Client: The target is a DUF6385 domain-containing protein from Paenibacillus, possibly just one domain of it. The site is a patch of strands and loops, and the binder is a nanobody.

Target sequence: MSKKTRHCLRKGRSCLPPRCKKNGESKKPCGSNRKPASPFFSEQVFADISTTDDFIALPPQDTSNKSVYSYAVVNKGSEPVLAQVEIGPNGRDYTIDVEEVVPTGATAVVVPARFQRFTRLLVRSLNVGKPTGVTVYFQSQRAR

Starting nanobody: EVQLVESGGGLVQAGGSLRLSCVASGIIIEDYQLAWYRQPPGNERDWVATIFKTSTIYADSVKGRFTVSRDNAKNTLYLQMNSLEPEDTATYYCWDDDNDIWGQGTLVTVSS

Predicted structure:
Amino acid sequence: MSKKTRHCLRKGRSCLPPRCKKNGESKKPCGSNRKPASPFFSEQVFADISTTDDFIALPPQDTSNKSVYSYAVVNKGSEPVLAQVEIGPNGRDYTIDVEEVVPTGATAVVVPARFQRFTRLLVRSLNVGKPTGVTVYFQSQRAR
Amino acid sequence: EVQLVESGGGLVQAGGSLRLSCVASGIIIEDYQLAWYRQPPGNERDWVATIFKTSTIYADSVKGRFTVSRDNAKNTLYLQMNSLEPEDTATYYCWDDDNDIWGQGTLVTVSS
Repeated sequence: MSKKTRHCLRKGRSCLPPRCKKNGESKKPCGSNRKPASPFFSEQVFADISTTDDFIALPPQDTSNKSVYSYAVVNKGSEPVLAQVEIGPNGRDYTIDVEEVVPTGATAVVVPARFQRFTRLLVRSLNVGKPTGVTVYFQSQRAR
Repeated sequence: EVQLVESGGGLVQAGGSLRLSCVASGIIIEDYQLAWYRQPPGNERDWVATIFKTSTIYADSVKGRFTVSRDNAKNTLYLQMNSLEPEDTATYYCWDDDNDIWGQGTLVTVSS
């Protein structure tokens, strides 16, 4: 399928309208660049979280306009951390979807296995009385 | 019923400080995960800080300038805001994450 009408721009390429013909054929070729829109990247960083024996929930993320997204949990502290991903339809009601232990010095990437509009990460010390410090990144892309 | 009432907003010059309060009724705040959010004019609500037990976490944009705390005797959550910038202009809300209850908000305006 092609394309549309357009101009050969000033560049010294030979561009011809659609049924053209010359090379640079771009279609749109004659130079036309019909590139798809670039994804919008977004990032939210939750730095220097000190864990406790109970889960602390990070803010909910509305994923309705995101094509891909994930959490990264960076554990540069001295003890392991338990990370849990919750998913739910409305930002209030959640179920646990994925859970992962992140050892000292490790980075884990955790993403919901099942899709629901809202997701959030929760973290706690893996072992009672043994807190650690972690930094969490939520990274996402959406089409324009 | 659970209610959260924010106060302490106002007009302040850049570089200044302000302390917001959120008085809770219907819960004992010591037992709940609580958060501050803010809504800049014309924008969506943005997370500011969360407190649960001895753990506090902050958005990168406010870390080092804002401090969340609570006074259990007064059942009140605080947000101490220092080194304020015009970009901190917003309506500030207190949120009870466990019950999904919001306060009505208090407006902070930071002028240059």

How do they meet?

Consultant: All structures and binding outcomes here are computed, not measured. Numbering is sequential along each chain, with no antibody scheme. The binder's CDR2 lies along target I49 to I56, while its CDR3 aspartates pair with target R92 and R120. Binder Q33 in CDR1 meets target A57. In the framework, W47 rests on target F46 and P59, and K63 reaches target A47 and D48.

Client: The first design changes the binder's S to R at position 55 and D to R at position 100. S55 hydrogen-bonds to the target's S50 backbone, and D100 forms a salt bridge with target R92. What happens?

Consultant: Predicted binding is weaker, so the start remains the baseline. The pose shifts, with binder R55 bonding to the backbone of target S50 and T51, and binder R100 pairing with target D93. These new contacts don't explain the loss.

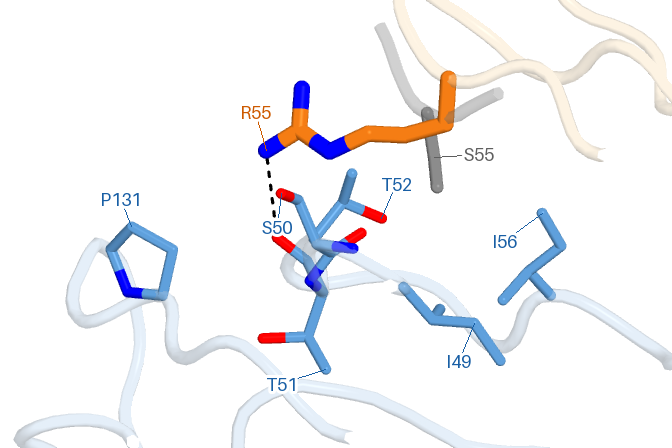
S to R at position 55 near target S50, T51 and T52, with the old side chain gray, the new one orange and target residues blue. Here and below, any dashes link polar atoms that lie close in one sampled model; the description keeps to bonds found in a majority of the models.

Client: What about F to L at position 52, K to R at position 53 and D to G at position 100? F52 lies against target D54, F55 and I56, while K53 pairs with target D54, and D100 with target R92.

Consultant: This design comes out far behind in the prediction, with no reliable placement on the target. It alters an aromatic contact and both charge pairs together, so the cause is unclear.

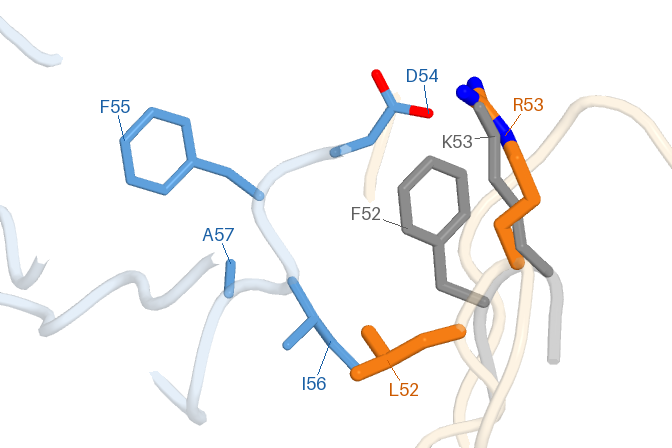
F to L at position 52 and K to R at position 53, overlaid on the baseline pose near target D54 and I56.

Client: And S to K at position 55 alone, replacing the serine that bonds to target S50?

Consultant: That is predicted to impair binding greatly, and the pose becomes uncertain. Lysine may fit poorly where a short hydroxyl reaches the backbone, though the earlier arginine design shows that a long side chain can find room.

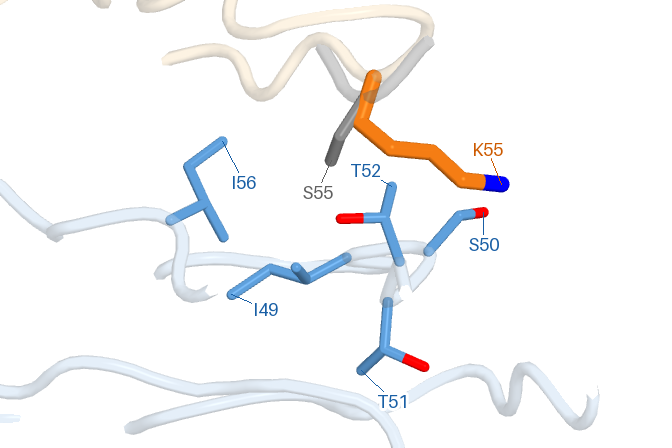
S to K at position 55, overlaid on the baseline pose near target S50 and T52.

Client: Suppose S to R at position 55 comes with I to N at position 57? The serine bonds to target S50, and the isoleucine touches target I49 and I56.

Consultant: The modelled interaction gets much weaker, and no dependable pose emerges. Polar asparagine probably suits those hydrophobic neighbors badly, but its effect isn't isolated.

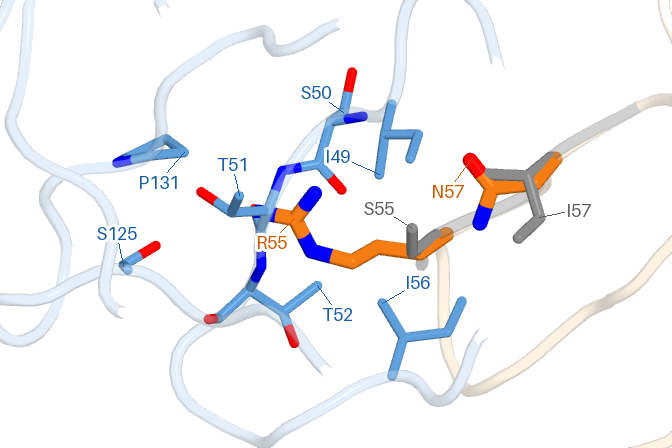
S to R at position 55 and I to N at position 57, overlaid on the baseline pose near target I49, S50 and I56.

Client: How about S to T at position 55 with D to N at position 98? S55 has that bond to target S50, whereas D98 in CDR3 has no lasting contact.

Consultant: The pair is predicted to improve binding and becomes the baseline. Binder T55 keeps the backbone bond and also touches target I56, plausibly through its extra methyl group. Binder N98 makes no steady contact, although removing a charge could contribute.

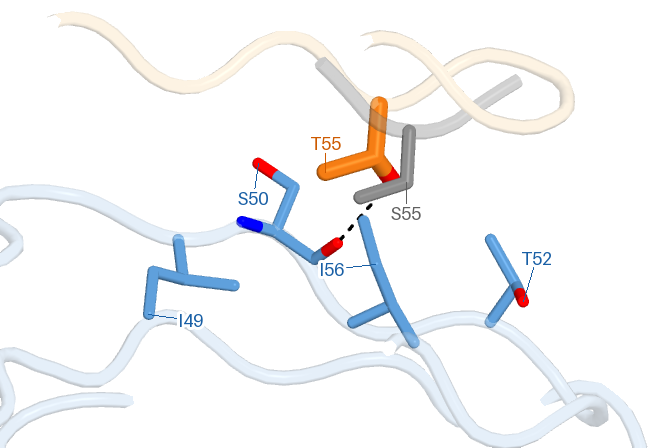
S to T at position 55, beside target S50 and I56.

Client: Take F to D at position 52, N to D at position 98 and D to G at position 100. F52 covers target D54 to I56, N98 has no regular partner, and D100 pairs with target R92.

Consultant: Predicted binding is far weaker, with no trustworthy pose. One possible cause is an acid replacing a ring next to the target's acidic D54 and nonpolar I56.

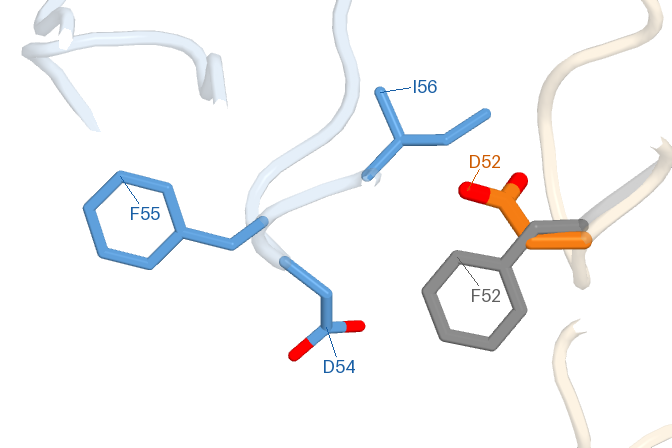
F to D at position 52, overlaid on the baseline pose near target D54, F55 and I56.

Client: What of F to P at position 52 with D to H at position 97? That replaces the same ring, plus a salt bridge to target R120.

Consultant: The combination is computed to be highly unfavorable, and its placement is unresolved. Proline might distort CDR2 as well as remove the aromatic surface, but this design alone can't separate the substitutions.

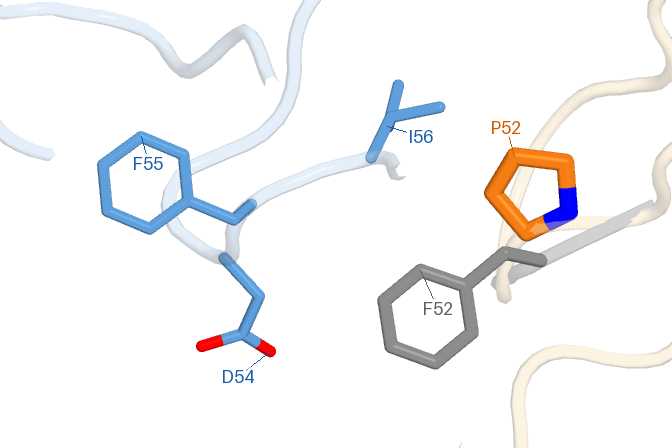
F to P at position 52, with target D54, F55 and I56.

Client: And F to I at position 52 with K to R at position 53? The old residues supply the ring against target D54 to I56 and the salt bridge to D54.

Consultant: The design falls far behind in the prediction. Binder R53 keeps the salt bridge, but the pose moves, I52 reaches only target I56, and binder I57 loses contact with that residue.

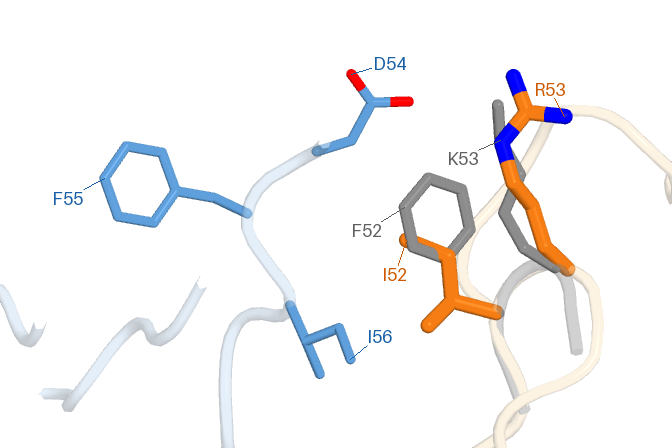
F to I at position 52 and K to R at position 53 near target D54 and I56, with the old binder overlaid on the new pose.

Client: What does F to I at position 52 do alone, at that same patch?

Consultant: Predicted binding is again much weaker. The pose shifts and the same contacts disappear, so the loss doesn't require the arginine. Branched isoleucine apparently can't stand in for a broad, flat ring.

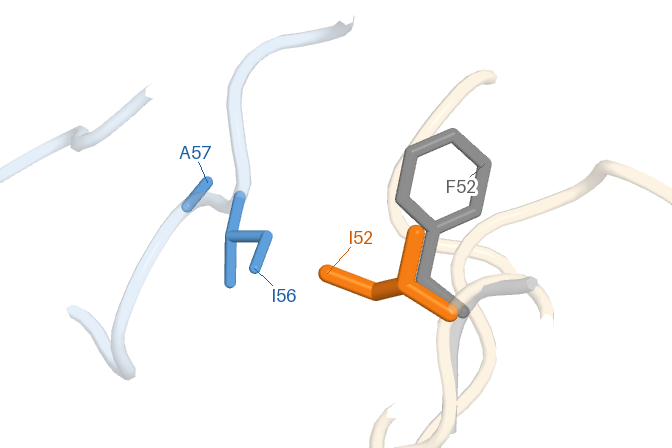
F to I at position 52 near target I56 and A57, with the old binder overlaid on the new pose.

Client: And D to H at position 97 alone, replacing the partner of target R120?

Consultant: The modelled interaction gets stronger, so H97 joins T55 and N98 in the baseline. The pose shifts, and histidine only grazes target A57 and R120, which doesn't explain the gain. The salt bridge seems dispensable, pointing to proline as the problem in the earlier pair.

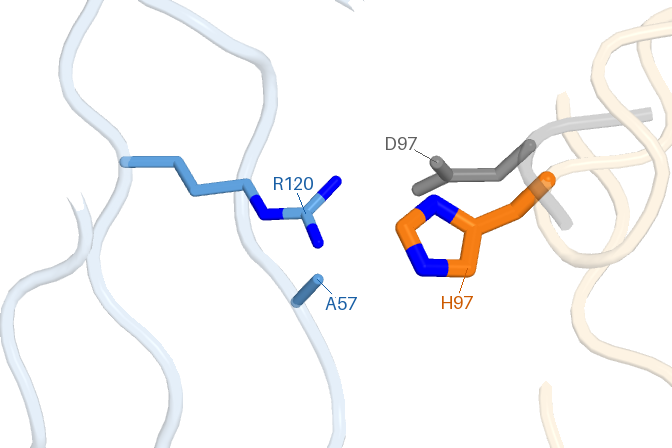
D to H at position 97, beside target A57 and R120.

Client: What about E to K at position 30 in CDR1 and N to D at position 99 in CDR3? Neither old residue consistently touches the target.

Consultant: Predicted binding is essentially unchanged, and the baseline stays. Neither replacement makes steady contact, which probably accounts for that.

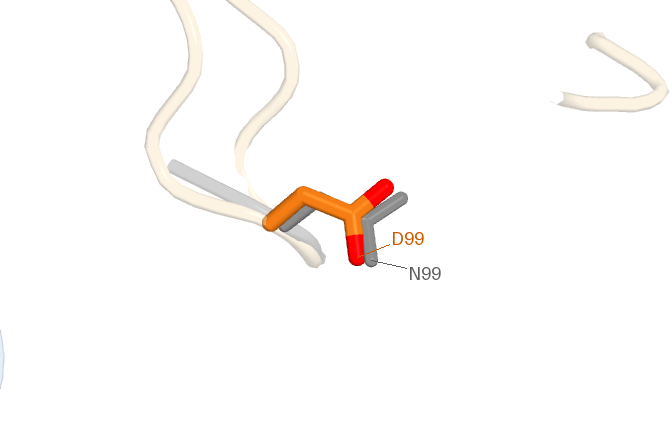
N to D at position 99, with no target residue close enough to draw.

Client: Consider F to L at position 52 with T to P at position 55. F52 now touches target D54 and I56, while T55 bonds to target S50 and touches I56.

Consultant: Together they are predicted to impair binding severely, leaving no credible pose. Leucine lacks the ring and proline lacks the hydroxyl, so either could matter.

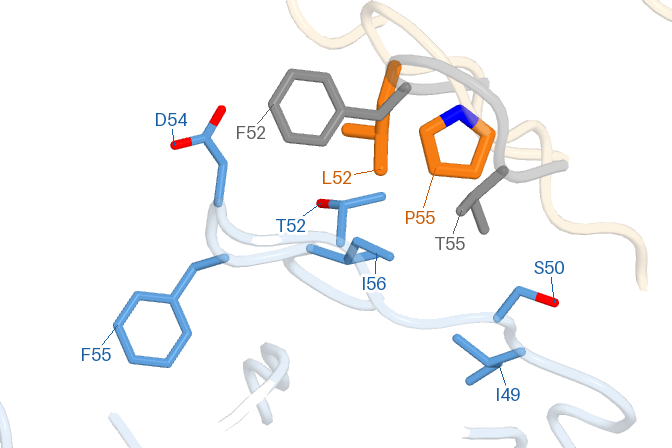
T to P at position 55 and F to L at position 52, near target S50, D54 and I56.

Client: Then F to L at position 52 by itself, changing only the contact with target D54 and I56?

Consultant: That too is computed to be highly unfavorable, and the pose is uncertain. Alongside isoleucine, it suggests that hydrophobicity is insufficient here and that shape matters.

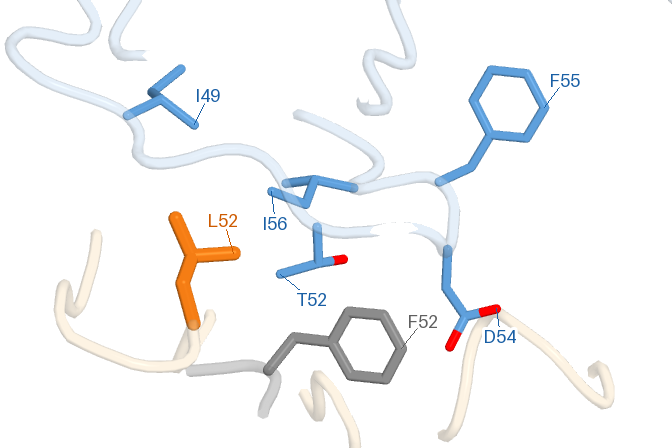
F to L at position 52, near target D54, F55 and I56.

Client: How about I to L at position 29 and D to S at position 100? I29 in CDR1 has no lasting contact, while D100 lies against target R92 in a salt bridge.

Consultant: The design comes out about level in the prediction, so the baseline holds. Neither new residue consistently meets the target, but the pose moves and binder T55 settles against target S50. That may offset the lost salt bridge, or the bridge may contribute little.

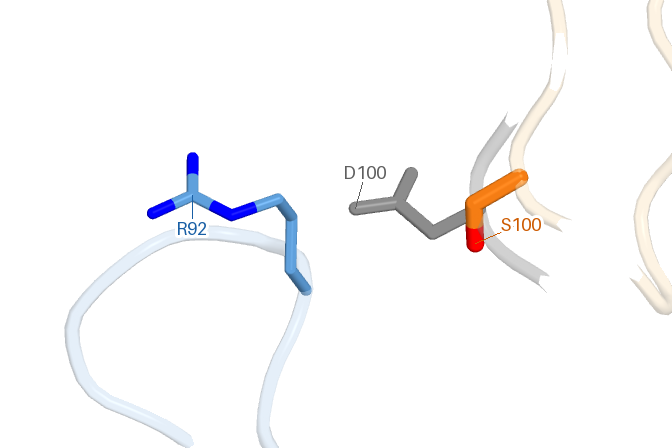
D to S at position 100, near target R92.

Client: What if F to L at position 52 comes with H to D at position 97? That replaces the ring against target D54 and I56 and the light touch on target A57 and R120.

Consultant: Predicted binding is far weaker, without a reliable pose. Restoring the aspartate evidently doesn't compensate for leucine.

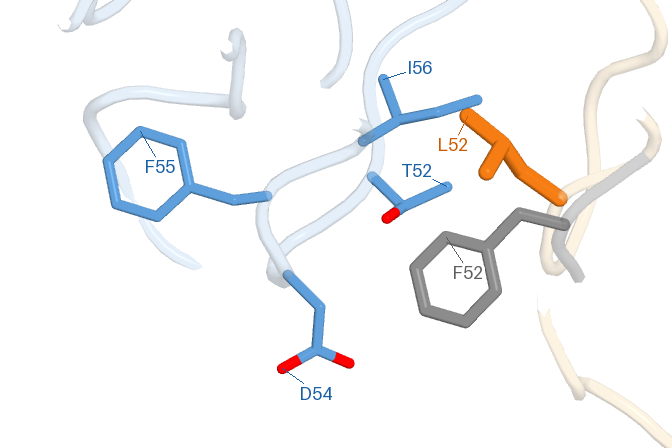
F to L at position 52, overlaid on the baseline pose near target D54 and I56.

Client: And F to M at position 52, K to R at position 53 and I to E at position 57? F52 meets target D54 and I56, K53 touches target T52 and pairs with D54, and I57 rests on target F46, I49 and I56.

Consultant: The modelled interaction gets much weaker, and the placement is doubtful. Flexible methionine may be a poor replacement for the ring, and glutamate would put a charge among hydrophobic residues, but no single substitution can be blamed.

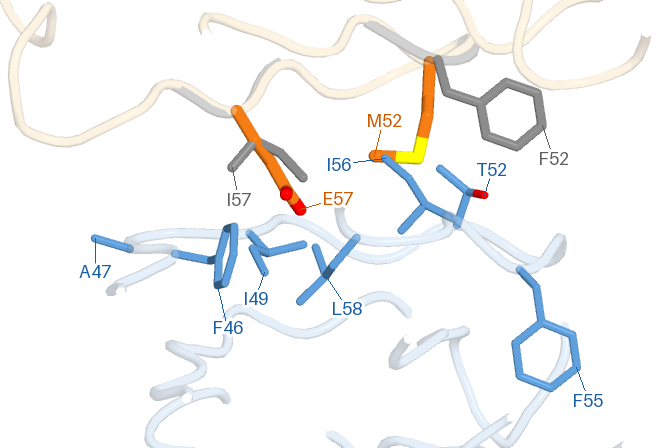
F to M at position 52 and I to E at position 57, overlaid on the baseline pose near target F46, I49 and I56.

Client: What about F to Y at position 52, N to D at position 99 and D to Q at position 100? F52 touches target D54 and I56, N99 has no regular partner, and D100 pairs with target R92.

Consultant: This design comes out ahead in the prediction and becomes the baseline. Binder Y52 lies against target T52, D54 and I56 and hydrogen-bonds to D54. Binder Q100 touches target R92 and bonds to its backbone, while D99 makes no steady contact. Binder Q33 gains contact with target I56 as binder I57 loses it, and K53 keeps its salt bridge to target D54 without packing against it. Keeping the ring while adding a hydroxyl plausibly helps, though the substitutions aren't separated.

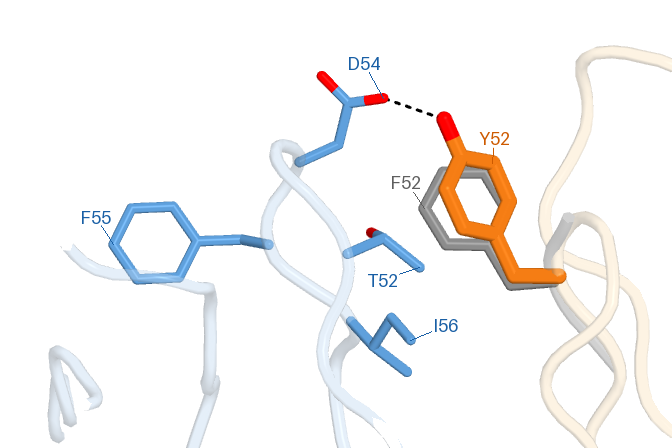
F to Y at position 52, beside target T52, D54 and I56.

Client: Which design is best overall?

Consultant: That last one, carrying Y52, T55, H97, N98, D99 and Q100. Its predicted binding is far stronger than the start's, and its interface is modelled with confidence.

Final nanobody: EVQLVESGGGLVQAGGSLRLSCVASGIIIEDYQLAWYRQPPGNERDWVATIYKTTTIYADSVKGRFTVSRDNAKNTLYLQMNSLEPEDTATYYCWDHNDQIWGQGTLVTVSS

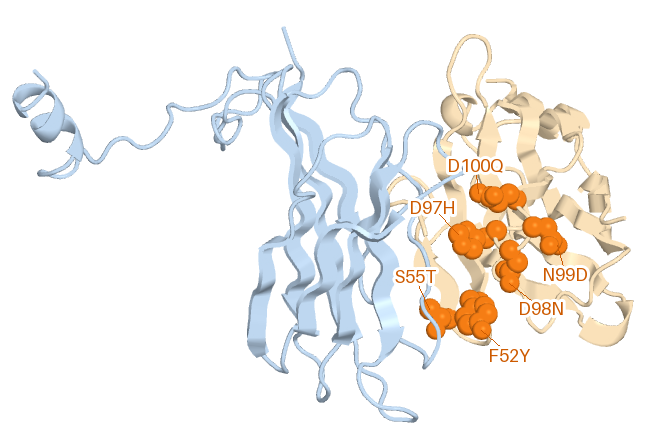
The whole final complex, with the target pale blue, the binder pale orange and side chains that differ from the start as orange spheres.

Client: So what does this target want from a binder?

Consultant: The predictions favor an aromatic ring at binder position 52, against target D54 and I56, with tyrosine in the best design. Around it they favor a positive side chain at 53 for target D54, a small hydroxyl-bearing one at 55 for the target's S50 backbone, and a hydrophobic one at 57 for target F46 and I49. Binder Q33 and W47 also carry the interface, though no design varies them. CDR3 appears not to need its salt bridges: histidine is preferred to aspartate at 97, and glutamine or serine is tolerated at 100. The predictions argue against nonaromatic residues at 52 and lysine at 55. Less certainly, since these come only in combinations, they disfavor arginine or proline at 55, polar or charged residues at 57, and glycine or arginine at 100.